# Nanobody substitutions against ribosomal protein uS8

The target is small ribosomal subunit protein uS8 from Candidatus Liptonbacteria.

Target sequence: MYYDLLARIQNAERAGKESVIGRFSKLSFAVARILKDEGYVGEVHKKSVGKLDHIEIRLLKGAKARAITGFKIISKPSRRLYVTAQNLRSVRQGHGTAVISTSKGVMTGKEAKKNNIGGEYLFEVW

Starting nanobody, numbered sequentially: QVQLQESGGGLVQAGGSLRLSCAASGSISSIKAMGWYRQAPGKEREQVAGILPDGLFGYADSVKGRFTISRDNDTVYLQMNSLKPEDTAVYYCAAGLSDDLYDESGMDYWGQGTQVTVSS

In silico complex, binder last:
Amino acid sequence: MYYDLLARIQNAERAGKESVIGRFSKLSFAVARILKDEGYVGEVHKKSVGKLDHIEIRLLKGAKARAITGFKIISKPSRRLYVTAQNLRSVRQGHGTAVISTSKGVMTGKEAKKNNIGGEYLFEVW
Amino acid sequence: QVQLQESGGGLVQAGGSLRLSCAASGSISSIKAMGWYRQAPGKEREQVAGILPDGLFGYADSVKGRFTISRDNDTVYLQMNSLKPEDTAVYYCAAGLSDDLYDESGMDYWGQGTQVTVSS
């Protein structure tokens, strides 16, 4: 589900677009907010058009933008993968971000390690 | 050539615990994935749990929360808690040269199996 969102953001950044629209889910929204907090995207809004909920993500521009150059899906519905806090490691020598689903919510690998909590290893982005 | 030796199987009452061990020996430097499979009578063999060298691990839904896989060098453990009669099976250790935990065909080496029997 959020896999499509990651691809849409990357493609939209390469095309020079100002925003991306995706389907809303609690997981997709949590992922988008982490991308904002980590500097990959701008403001993230939940929007409703009739009965359908959407996520609108504004893209960052200029020299300040930390564009998504790549991502790797780790855990998938058919192949769920987990990690302990002990085995969390930096992504791309500290230049990327791991996203972990934990019992305390979806968070970055850095946050999960600081909280000494493991979880489902969702994806890496850089 | 890699040899895998399981131990720790046996008979246990429902609600009990067992710890399985699998020691790998031989030409082990290229092993990537290690894990546990099980086969109950009349059923297909199914994955139970697997682990990679970088510490990523996975479980079948039927054992999640009850079983814990761990790895110490070339020995893999399966801690089995809250055992149910449905867990009765022959448990096989497997090791693969691929880093895909969920591809049984990618498992290149197999142990002879250890019986786990859970009584009501």

All structures and substitution effects described here come from computation, and none has been measured in the laboratory.

## CDR3 at target residues 79 to 81

The first candidate carries Y102R in the nanobody's CDR3, and predicted affinity falls sharply from that of the starting design. Binder Tyr102 rests against target Arg79, Arg80 and Leu81 and forms a hydrogen bond with the Arg80 backbone. The arginine variant cannot be placed reliably on the target, though a positive charge beside two target arginines is plausibly unfavorable.

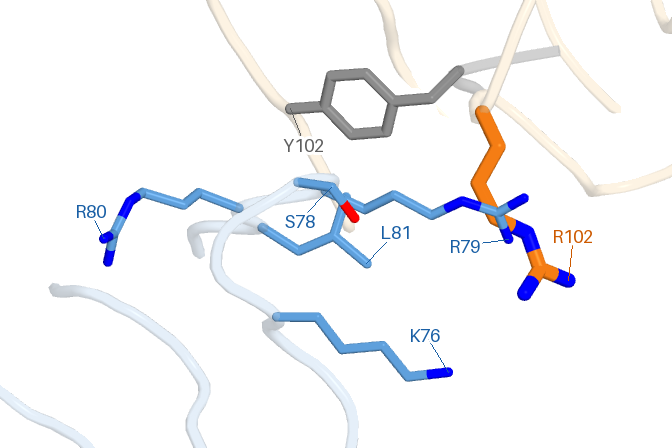
Y102R is overlaid on the earlier pose near target Arg79, Arg80 and Leu81, with the old side chain gray, the new one orange and target residues blue. In every panel, a dashed line is a polar contact in that particular model; the text goes by what most predictions agree on, which may be fewer bonds.

Y102G, at the same position, is predicted to destabilize the complex severely. Glycine has no side chain to replace the tyrosine's packing or hydrogen bond, and no dependable pose emerges. Since glycine adds no charge, losing the tyrosine appears costly in itself. The starting design remains the current lead.

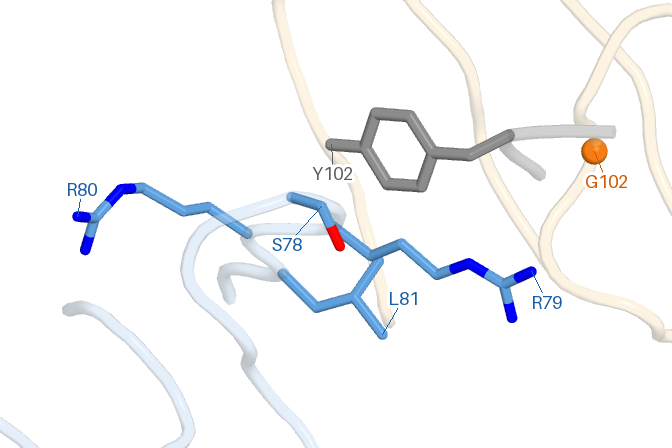
Y102G is overlaid on the earlier pose beside target Ser78, Arg79, Arg80 and Leu81.

## CDR2 along the Tyr82 strand

With D54N in CDR2, predicted affinity rises, and this candidate becomes the current lead. Binder Asp54 only grazes target Asn87 and Arg89, and the similarly shaped but neutral Asn54 keeps just the faint contact with Asn87. These peripheral contacts do not explain the gain.

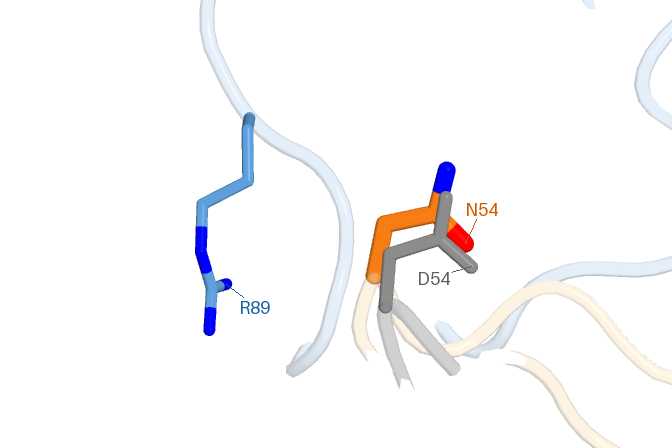
D54N is shown with target Arg89.

The next candidate combines F57Y and Y59I in CDR2 with L97S in CDR3 and is predicted to boost binding greatly. Like the phenylalanine before it, binder Tyr57 forms a backbone-to-backbone hydrogen bond with target Tyr82 and lies against Tyr82 and Val83. Its packing with target Thr84 is lost, as is that of binder Leu56 with target Val83.

Binder Ile59 brushes target Tyr82, whereas Tyr59 had no lasting contact, and neither leucine nor serine at position 97 engages the target. These small shifts offer no clear explanation, and no single substitution can take the credit. All three join D54N in the current lead.

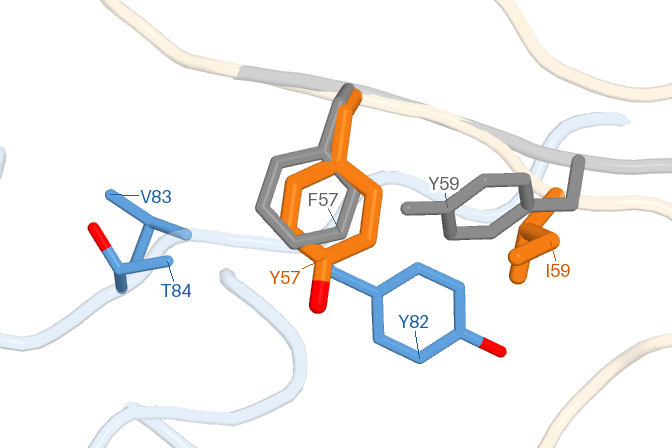
F57Y and Y59I are shown with target Tyr82, Val83 and Thr84.

## Both loops across residues 79 to 87

Together, Y57R, G58M and Y102H are predicted to diminish binding drastically. In the current lead, binder Gly58 lightly meets target Arg80 and Tyr82, while the two binder tyrosines supply packing. The candidate has no trustworthy pose. Crowding by methionine and the loss of either tyrosine are possible causes that cannot be separated here.

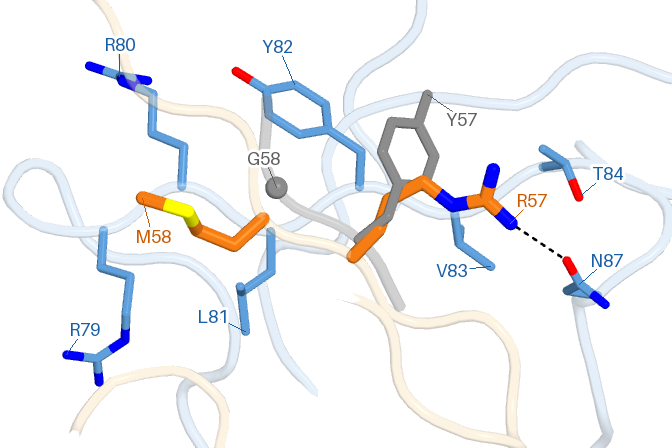
Y57R and G58M are shown with target residues Arg79 through Thr84 and Asn87.

Combining Y57T, D100E and Y102W makes predicted affinity fall steeply. Binder Asp100 forms a salt bridge with target Arg79 in the current lead. Glutamate retains that charge and tryptophan keeps position 102 aromatic, while threonine removes the ring at 57. The modelled placement is too uncertain to show which contacts survive or which substitution is responsible.

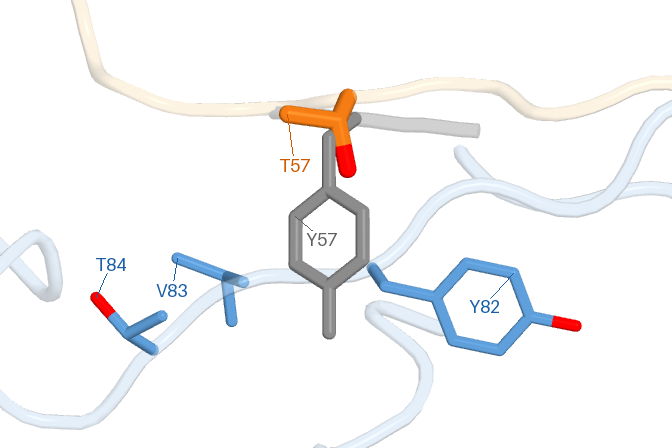
Y57T is shown beside target Tyr82, Val83 and Thr84.

Y102D alone is predicted to destabilize the complex strongly. Binder Asp102 lies against target Arg79 and forms a salt bridge with it, and binder Gln47 and the Leu101 backbone gain hydrogen bonds to the same arginine. However, binder Asp100 loses its own salt bridge, and the tyrosine's contacts with target Arg80 and Leu81 disappear. The new ion pair seems merely to replace an existing one, at the price of broader packing.

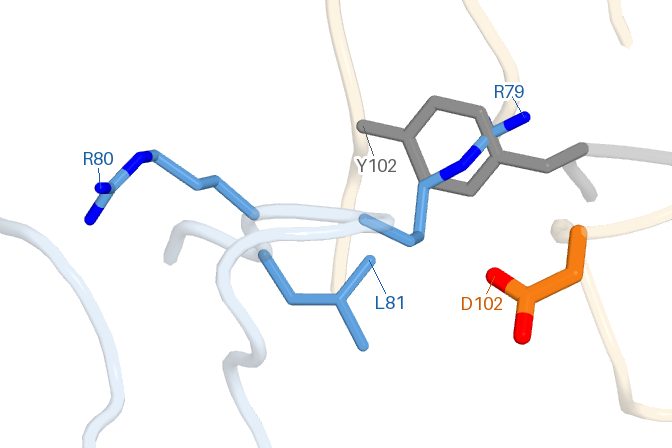
Y102D is shown with target Arg79, Arg80 and Leu81.

For the candidate with Y57F, Y102K and M107F, predicted affinity falls far below that of the current lead. Binder Phe57 preserves the backbone hydrogen bond and the packing with target Tyr82 and Val83, and binder Ile59 settles against Tyr82. CDR3 position 107 has no steady target contact before or after. Binder Lys102, however, only skims target Arg79, and binder Leu101 loses its hold on target Leu81. The lost contacts point toward position 102, although this combination does not isolate it.

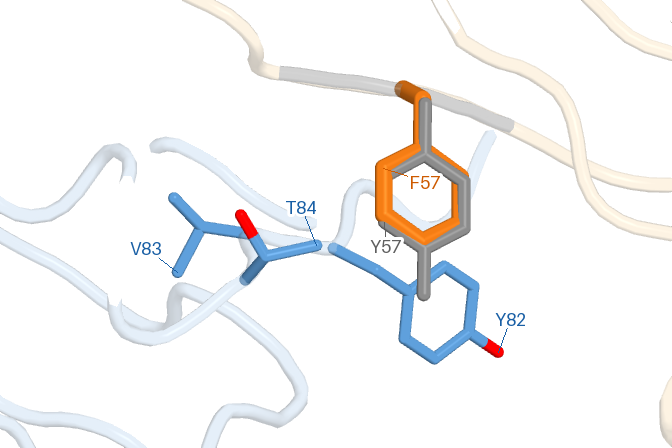
Y57F is shown with target Tyr82, Val83 and Thr84.

N54T leaves predicted affinity essentially unchanged, so the current lead keeps Asn54. Both small, neutral side chains make only glancing contact with target Asn87, which suggests some latitude at this edge of the interface.

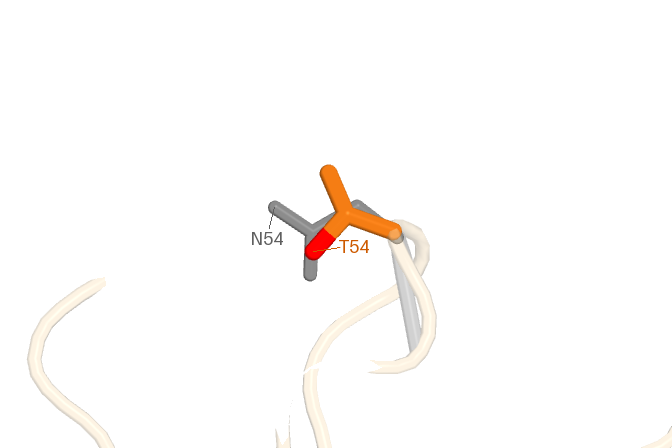
N54T is shown with no target residue near enough to be drawn.

## CDR3 around Arg79

The substitution Y102L is predicted to diminish binding greatly. Binder Leu102 sits against target Arg79 and makes a backbone hydrogen bond to it, but lacks the tyrosine's contacts with Arg80 and Leu81. Hydrophobic bulk alone apparently cannot replace a long, flat side chain with a polar tip.

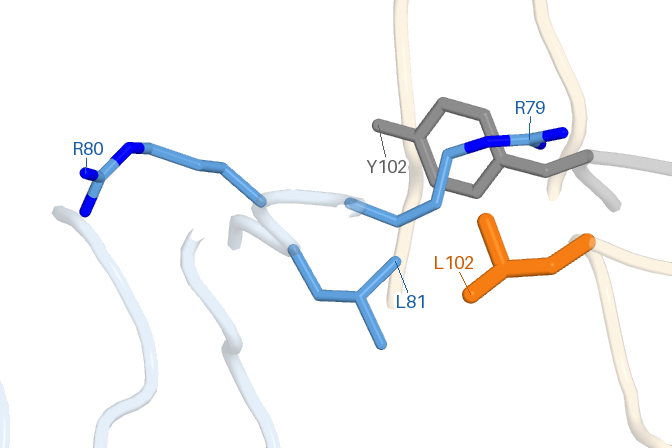
Y102L is shown beside target Arg79, Arg80 and Leu81.

Predicted affinity falls with D100H. The salt bridge to target Arg79 disappears, and binder His100 finds no lasting partner on the target. Neighboring binder Leu101 also stops packing against target Leu81, so the ion pair may help hold this part of CDR3 in place.

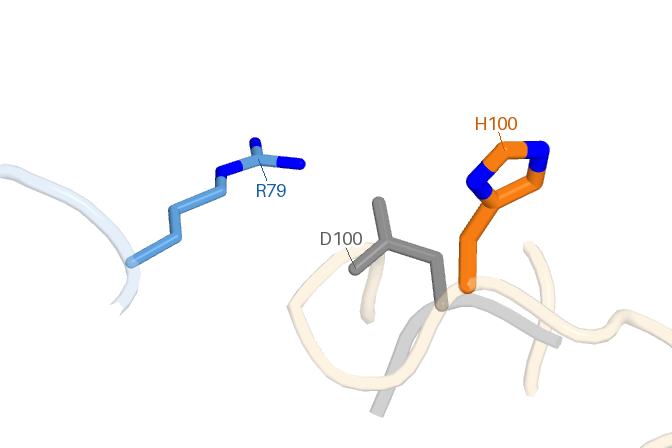
D100H is shown with target Arg79.

Another candidate carries D100R, which is predicted to destabilize the complex. Binder Arg100 cannot reproduce the salt bridge with target Arg79, and binder Leu101 again parts from target Leu81. Added packing between binder Ile59 and target Tyr82 does not make up the difference. The shared outcome with histidine suggests that the missing negative charge is what matters, and Asp100 stays in the current lead.

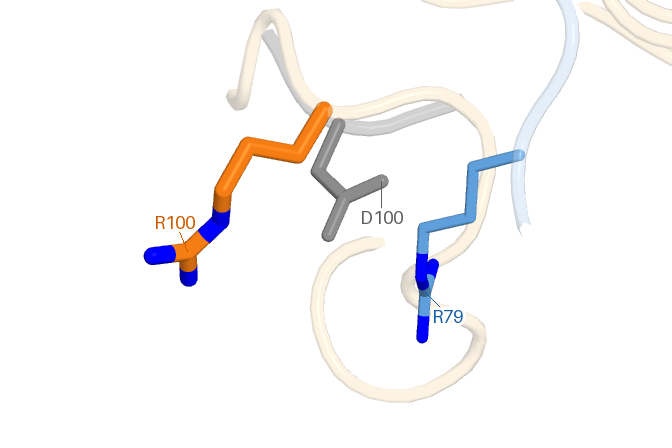
D100R is shown with target Arg79.

## The aromatic contacts of CDR2 and CDR3

When G55Y, Y57L and Y102E are introduced together, predicted affinity falls sharply. In the current lead, binder Gly55 lies at the fringe of target Tyr82, Val83 and Asn87. The candidate is modelled in a different pose, with binder Tyr55 against target Arg8, Ile21 and Gly22 and hydrogen-bonded to the Arg23 backbone. Binder Leu57 meets target Val49, Leu52 and His54, while binder Glu102 scarcely reaches target Gly50. These new contacts appear to be a poor exchange for those of the two replaced tyrosines.

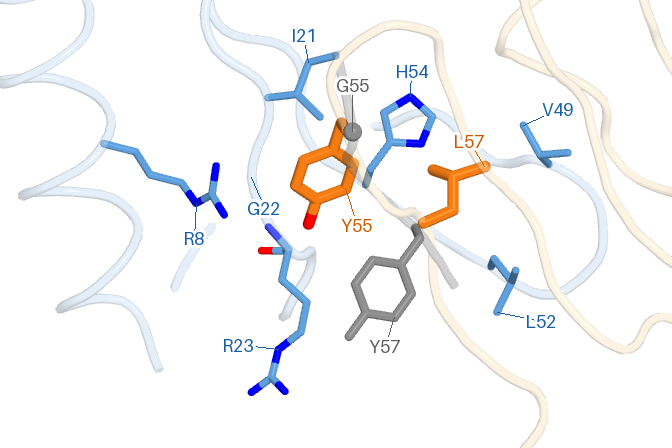
Y57L and G55Y are shown with the old binder overlaid on the new pose, near target Arg8, Ile21, Arg23, Val49, Leu52 and His54.

The combination of Y57F, I59Y and Y102D is predicted to destabilize the complex severely. It restores two starting CDR2 residues near target Tyr82 and removes the tyrosine that spans target Arg79 to Leu81. No reliable pose is available to compare contacts. Y102D was very costly alone, so this result says little about the two reversions.

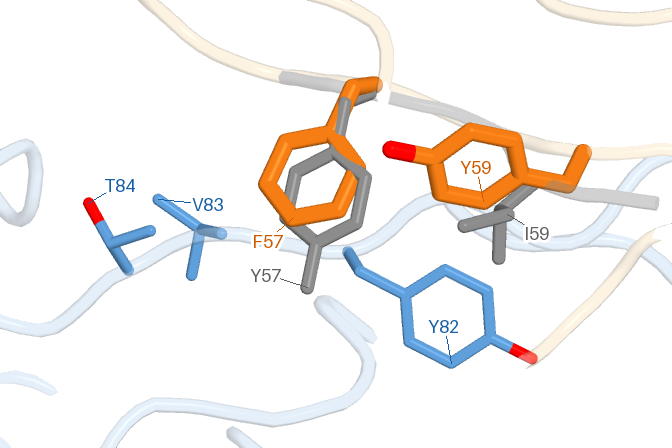
Y57F and I59Y are shown with target Tyr82, Val83 and Thr84.

On its own, Y102N is predicted to diminish binding by a wide margin. Binder Asn102 still leans on target Arg79, but the packing with Arg80 and Leu81 and the hydrogen bond to the Arg80 backbone are gone. Asparagine can form hydrogen bonds, yet probably lacks the reach and surface area needed here.

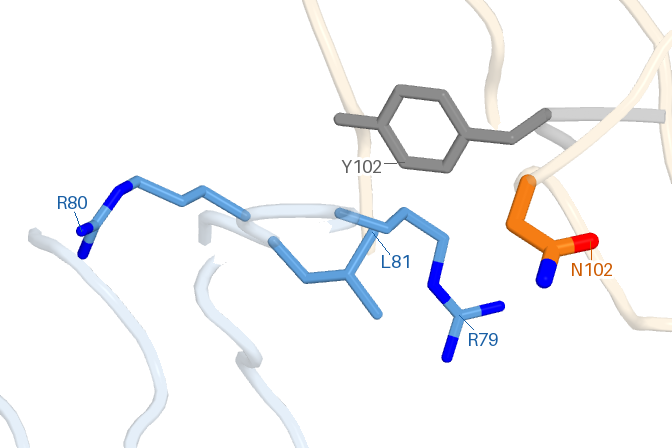
Y102N is shown beside target Arg79, Arg80 and Leu81.

## The whole interface

The best design carries D54N, F57Y, Y59I and L97S. Its predicted affinity is far above that of the starting nanobody, and its interface is modelled with confidence.

Final nanobody: QVQLQESGGGLVQAGGSLRLSCAASGSISSIKAMGWYRQAPGKEREQVAGILPNGLYGIADSVKGRFTISRDNDTVYLQMNSLKPEDTAVYYCAAGSSDDLYDESGMDYWGQGTQVTVSS

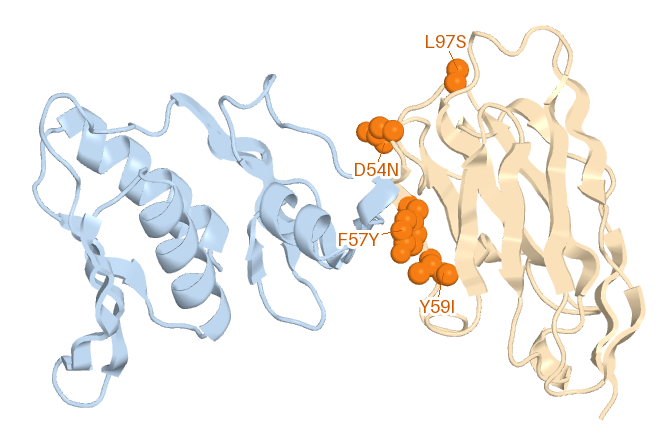
The final complex shows the target in pale blue and the binder in pale orange, with side chains that differ from the start as orange spheres.

In CDR3, the predictions favor tyrosine at binder position 102, covering target Arg79 to Leu81 and hydrogen-bonding to the Arg80 backbone. They also favor aspartate at 100 to pair with target Arg79, alongside hydrophobic binder Leu101 against target Leu81.

In CDR2, the favored design has an aromatic residue at 57 that rests on target Tyr82 and Val83 and pairs with the Tyr82 backbone. Binder Leu56 contacts target Ile74 and Tyr121, and binder framework Lys64 both packs and hydrogen-bonds with target Tyr82, although these two, like Leu101, were never varied. A small, neutral polar residue suits position 54, while Tyr57, Ile59 and Ser97 are supported only as a set.

The predictions argue against histidine or arginine at binder position 100 and, most strongly, against replacing Tyr102, even with an acidic residue that gains a salt bridge.